Designing a minibinder against a Bacteroidota four helix bundle protein

The site on this Bacteroidota four helix bundle protein mixes arginines, lysines and glutamates with scattered hydrophobic side chains. A binder has to cover the nonpolar patches while giving nearby charges a partner or access to water. All structures and outcomes here are computational predictions, not assay results.

Target sequence: MRICNLQYLPLHDGTRTTGRLKKYAYRIVKLTDALPNSMVSKIIKGQIIRAGFSAAANYRSACKGYTKKAFASKLAIAFEEIDESVFWLEVIVDIKLVSFTRVELLIREGEELTKILAQSLITANKAAPLRKG

Starting binder, 72 residues: MSAAIRANLSRSERAAIRKLARAVLRRIGELNEREHYLYRTYGAGRAAPELAEISRQLDALDRLYDALVDLI

Predicted structure:
């Protein structure tokens, strides 16, 4: 039995959110193609692509867990990774590698996904007698 | 970043599409929050008709958002 459906009964076994996380990661890859050819850009590209796909993969893994503890553990990793990806988007803007206009929607999308994962994590932690995270 | 459709859009048309995409994303966020509220307050059983409607709206808005982003 997949724990993701138990935590959020209207969810389609986590399919919608996994799909959104994957599309977000694909958009990150597309954005990185617009980065200048510099050492800073290559480092950021590696970090943000890893974080974006890791968020999607860990969320998908969380939804396949058998216990609330396993679910919460993987979900926490996914939350950290999505938050890290937004941090790198902000860095891209801060050091002017591309214009804010080209990054704004992606930042907003990452922030919305962060909110979704945060809500799920808060609910998962309260459903068990765990310390608040 | 180039597509034939993007190459044919004016600066003002791209700005309008970007503004619409922001509004769609905002609506997606509102529906996600409403979905969480209904589930936590009433549970899936009592709120099932509204939760099902929200799910349908989110599917449509996700598709619209994707289409708008692909244009710009």
């Amino acid at each position: 039995m997949r724990i993701c459906n138990l935590q959020y009964l209207p969810l389609h076994d986590g399919t919608r959110t996994t799909g959104r996380l994957k599309k977000y990661a694909y958009r990150i890859v597309k954005l990185t193609d617009a980065l200048p050819n510099s050492m800073v850009s290559k480092i950021i590209k590696g970090q943000i692509i890893r974080a974006g796909f890791s968020a999607a993969a860990n969320y998908r893994s969380a939804c396949k867990g058998y216990t609330k503890k396993a679910f919460a553990s993987k979900l926490a990793i996914a939350f950290e990774e999505i938050d890290e990806s937004v941090f790198w988007l902000e860095v891209i803007v801060d050091i002017k590698l591309v214009s804010f206009t080209r990054v704004e929607l992606l930042i907003r999308e990452g922030e919305e996904l962060t909110k979704i994962l945060a809500q799920s994590l808060i609910t998962a932690n309260k459903a068990a007698p765990l310390r608040k995270g | 970043m180039s597509a034939a459709i993007r190459a044919n859009l004016s600066r003002s048309e791209r700005a309008a599409i970007r503004k619409l995409a922001r509004a769609v994303l905002r609506r997606i966020g509102e529906l996600n929050e409403r979905e969480h509220y209904l589930y936590r307050t009433y549970g899936a059983g009592r709120a099932a008709p509204e939760l099902a409607e929200i799910s349908r709206q989110l599917d449509a808005l996700d598709r619209l958002y994707d289409a708008l982003v692909d244009l710009i």

The binder meets the target through its second and third helices. Every swap is made in the binder, on the best design so far, and judged against that design.

1. I72V has no predicted effect on binding. The binder's last residue only grazes target Leu105, whether isoleucine or valine, so the missing methylene probably contributes little. The starting design stays.

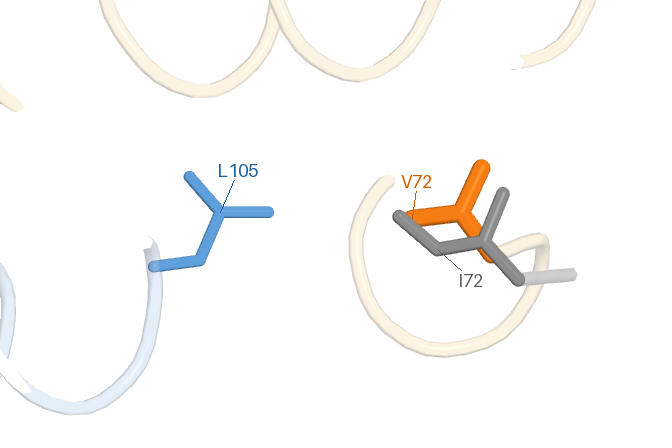
I72V beside target Leu105, with the old side chain gray, the new one orange and target residues blue. In every panel, a dashed line is a polar contact in that particular model; only those that persist from model to model count as bonds in the text.

2. The R18D variant is predicted to bind far less avidly than the starting design. Binder Arg18, in helix 2, rests against target Thr101 and Leu105, and the variant has no reliable docked structure. Aspartate may be too short to cover them, and its charge may clash with target Glu104.

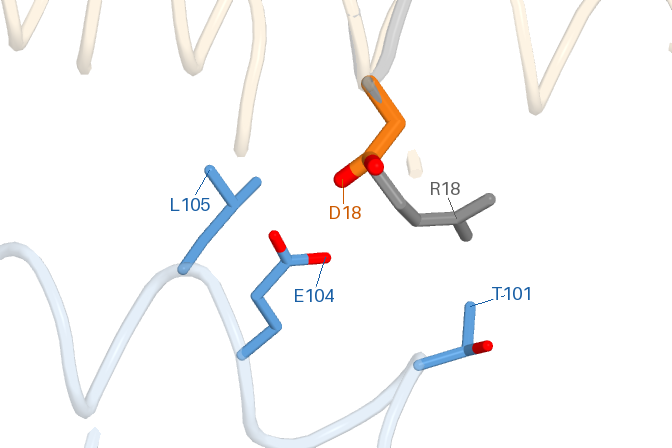
R18D, overlaid on the earlier pose, with target Thr101, Glu104 and Leu105.

3. Our model estimates that R22A leaves binding about the same. Binder Arg22 forms a salt bridge with target Glu104 and lies against Leu105 and Arg108, which alanine merely brushes. Relief from repulsion between the arginines may offset the lost contacts. The swap is not kept.

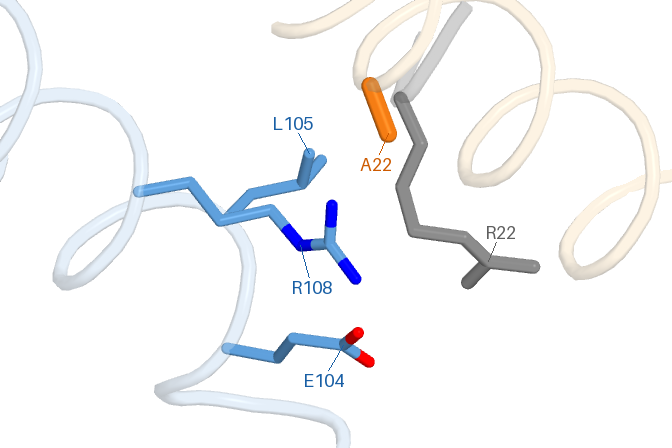
R22A with target Glu104, Leu105 and Arg108.

4. When introduced into this binder, H36K is predicted to impair binding severely. His36, late in helix 2, packs against target Gln119, while the lysine variant cannot be placed with confidence. A flexible, charged chain seems a poor substitute for a flat ring here.

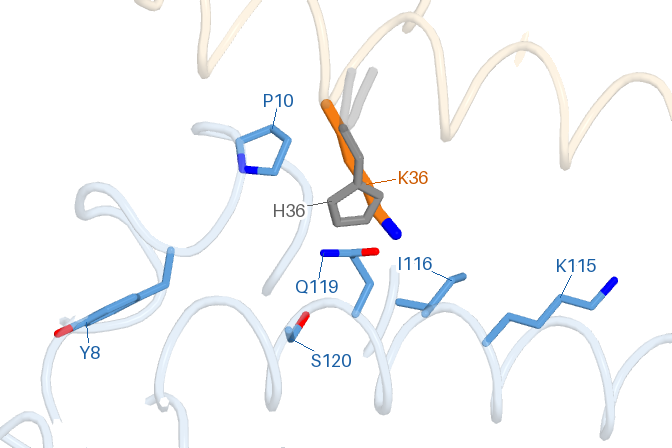
H36K with target Pro10, Ile116, Gln119 and Ser120.

5. Following I72M, the modelled complex is much less stable, and no dependable pose emerges. Binder Ile72 has only a glancing contact with target Leu105, and valine is tolerated there, so the contacts do not explain this loss.

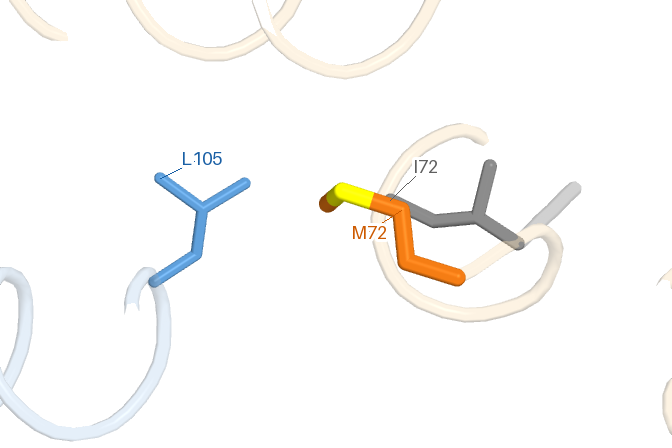
I72M beside target Leu105.

6. G29Q is strongly unfavorable in the prediction, leaving the binding mode uncertain. Binder Gly29, midway along helix 2, just reaches target Glu112. A side chain here may crowd the approach between the helices, though that is only an inference.

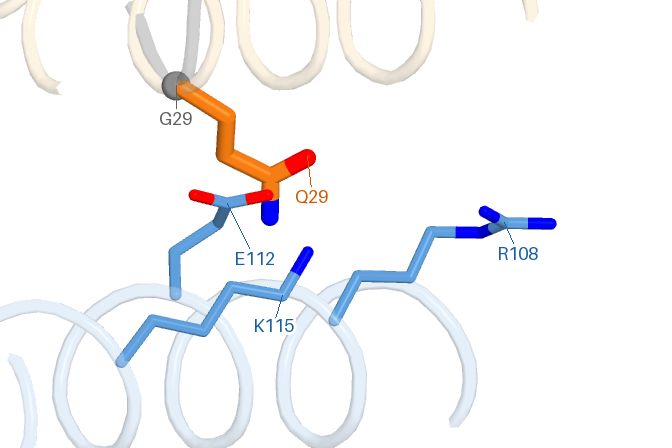
G29Q, overlaid on the earlier pose, with target Arg108, Glu112 and Lys115.

7. The L25Y and R40K variant is expected to bind far more weakly, and it has no convincing pose. Beforehand, binder Leu25 lies against target Arg108, Glu109 and Glu112, and binder Arg40 hydrogen bonds to target Gln119. Tyrosine adds bulk and lysine changes the hydrogen bonding geometry, but their effects cannot be separated.

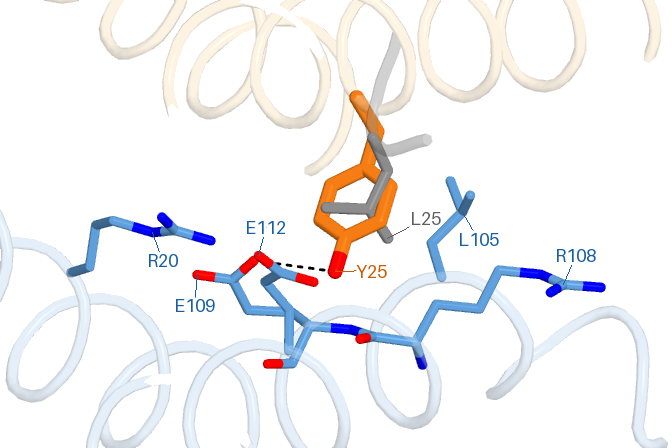
L25Y with target Leu105, Arg108, Glu109 and Glu112.

8. Our model estimates that H36F boosts binding. Where histidine packs only on target Gln119, phenylalanine also reaches His12 and Ser120. Binder Glu35 gains a hydrogen bond to target His12, although binder Tyr39 loses one to the target's Leu6 backbone. A larger, nonpolar ring plausibly fills this space better. H36F is carried forward.

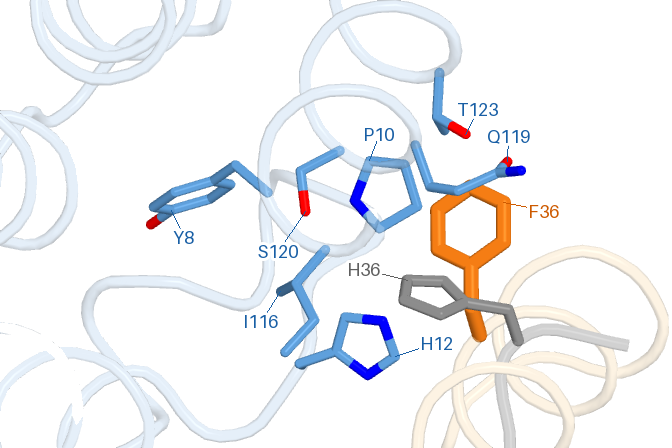
H36F with target His12, Ile116, Gln119 and Ser120.

9. Introduced together, L25F and D62V are predicted to impair binding greatly, with no trustworthy pose. Binder Asp62, in helix 3, forms salt bridges with target Arg16 and Arg20, which valine cannot do. Phenylalanine meanwhile enlarges the side chain facing target Arg108, Glu109 and Glu112. Either could contribute.

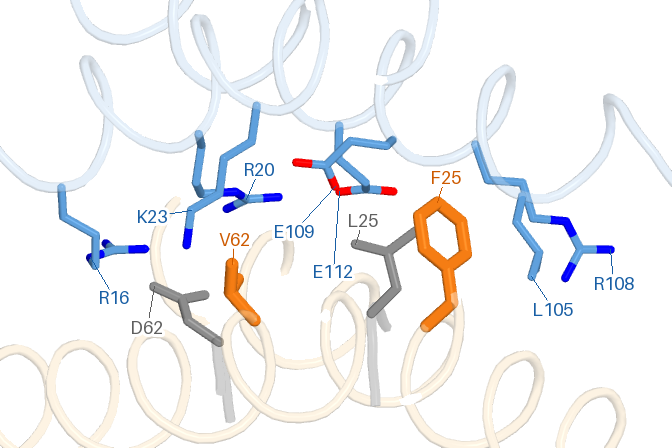
L25F and D62V with target Arg16, Arg20, Arg108, Glu109 and Glu112.

10. Following G29H and S55P, the computed complex is far less stable. Binder His29 packs on and hydrogen bonds to target Glu112, so a side chain can fit there in this pose. Binder Pro55, however, loses the serine's hydrogen bonding to target Arg16 and may distort helix 3. Proline is a plausible cause, but neither swap is tested alone.

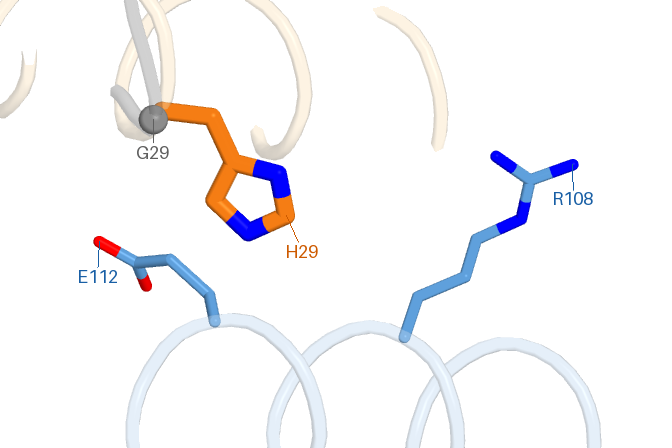
G29H with target Arg108 and Glu112.

11. F36L is predicted to be highly unfavorable. Leucine keeps the contact with target Gln119 but gives up those with His12 and Ser120. Hydrophobicity alone appears insufficient without the breadth of a ring, and the binder retains Phe36.

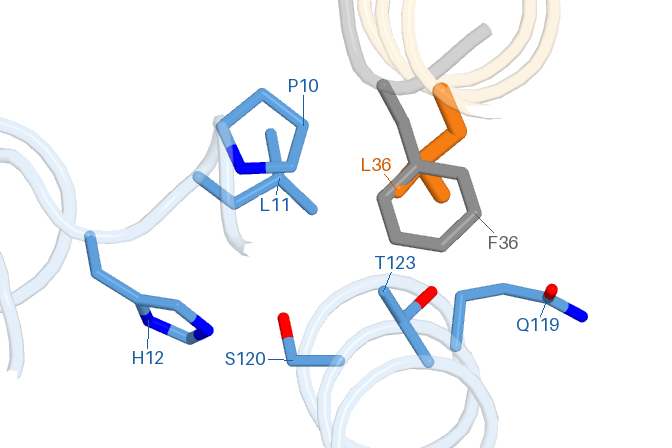
F36L with target His12, Gln119 and Ser120.

12. The N32Y variant is predicted to bind less avidly than the best design so far. Like the asparagine, this helix 2 tyrosine packs on target Ile116, and it adds a hydrogen bond to Thr17. Binder Arg40 also gains one to target Thr123. These gains leave the decline unexplained.

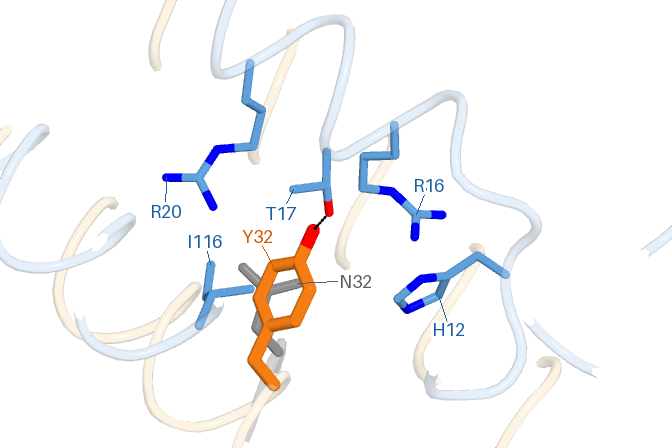
N32Y with target Thr17 and Ile116.

13. Our model estimates that L25F alone diminishes binding. The ring keeps leucine's contacts with target Arg108, Glu109 and Glu112, but binder Arg18 and Ala21 lose their packing on target Leu105, and binder Asp62 its packing on target Arg20. The extra bulk may pry the helices away. The loss is milder than in variant 9, suggesting that D62V adds harm there.

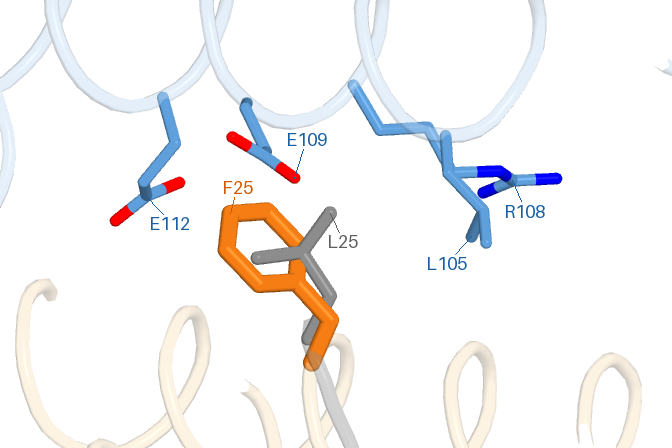
L25F with target Leu105, Arg108, Glu109 and Glu112.

14. When introduced into helix 3, Y65R is expected to impair binding sharply. Tyrosine packs on target Arg27 and Glu109; arginine forms a salt bridge with Glu109 but sits close to the target's positive Arg20. Binder Leu25 also loses contact with target Glu109 and Glu112. Repulsion and lost packing probably outweigh the new ion pair.

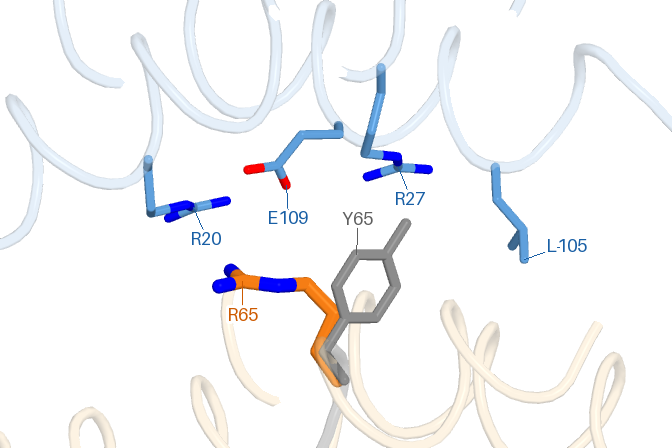
Y65R with target Arg20, Arg27 and Glu109.

15. Following R40A, the modelled complex is about equally stable. In the best design so far, binder Arg40 only skims target Gln119 and Thr123, and alanine makes no lasting contact. There seems little to lose, and the swap is not kept.

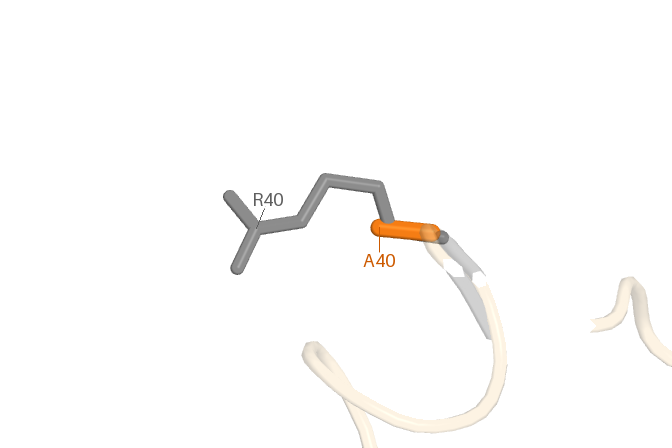
R40A, with the old binder overlaid on the new pose and no target residue near enough to draw.

16. R40Q with A44P is favorable in the prediction. Binder Gln40 trades arginine's faint contacts for a hydrogen bond to target Lys126, a natural partner for a neutral amide. In the loop after helix 2, Pro44 packs on target Leu9, where alanine had no steady contact. Binder Phe36 gains target Ile122, while binder Glu33 and Tyr39 gain hydrogen bonds to target Gln119 and the Leu9 backbone, respectively. Both swaps are carried forward and share the credit.

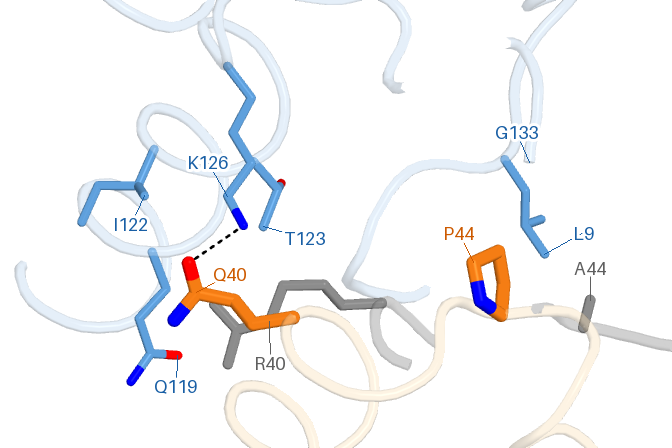
R40Q and A44P with target Leu9, Gln119, Ile122, Thr123 and Lys126.

17. The E33D variant is expected to bind about as well as the best design so far. The shorter helix 2 acid keeps its hydrogen bond to target Gln119 and adds a salt bridge with Lys115, perhaps worth little in competition with water. The binder keeps Glu33.

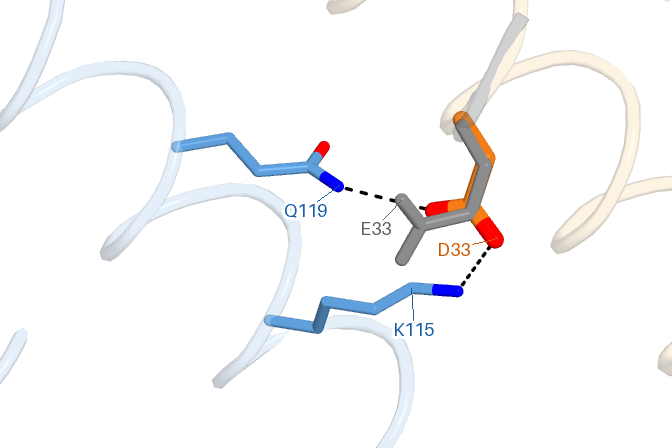
E33D with target Lys115 and Gln119.

18. Our model estimates that G29K with F36V greatly diminishes binding, and it finds no reliable pose. Valine removes a ring that now packs on target Leu11, Gln119, Ile122 and Thr123, while lysine adds length and charge where glycine just reaches target Glu112. Earlier single swaps at both positions make either a suspect.

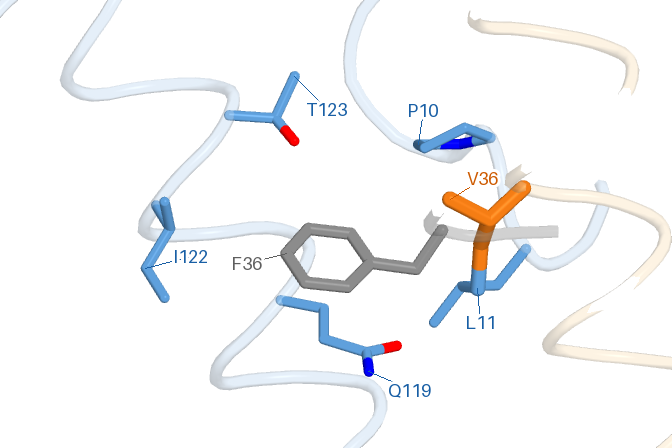
F36V with target Leu11, Gln119, Ile122 and Thr123.

The best design overall is variant 16, carrying H36F, R40Q and A44P. It is predicted to bind far better than the start, with a confidently modelled interface.

Final sequence: MSAAIRANLSRSERAAIRKLARAVLRRIGELNEREFYLYQTYGPGRAAPELAEISRQLDALDRLYDALVDLI

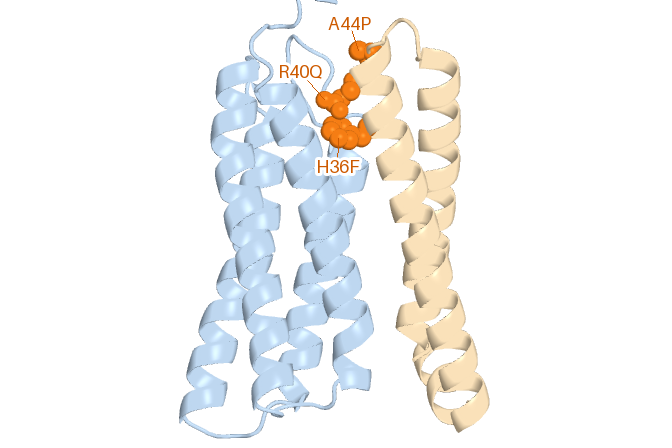
The final complex, with the target pale blue, the binder pale orange and the changed side chains as orange spheres.

The predictions favor a broad, nonpolar ring at binder position 36, against target Leu11, Gln119, Ile122 and Thr123; phenylalanine outperforms histidine, lysine and leucine. Nearby, they favor Gln40 and Pro44 as a pair, facing target Lys126 and Leu9. Along helix 2, they support keeping the long Arg18 over target Leu105, the moderately sized Leu25, Gly29 and the small, polar Asn32.

On helix 3, the modelled interface places binder Asp59, Asp62 and Asp66 against target Arg16, Arg20, Lys23 and Arg27, with Ser55 hydrogen bonding to Arg16, though none of these binder residues is tested singly. Position 65 does better with its neutral aromatic side chain than with arginine.

Binder positions 22, 33 and 72 tolerate the smaller residues tried. The predictions argue against aspartate at 18, rings at 25 or 32, glutamine at 29, methionine at 72, and positive charge at 36 or 65. On this target, an added hydrogen bond or salt bridge is not enough by itself to signal better predicted binding.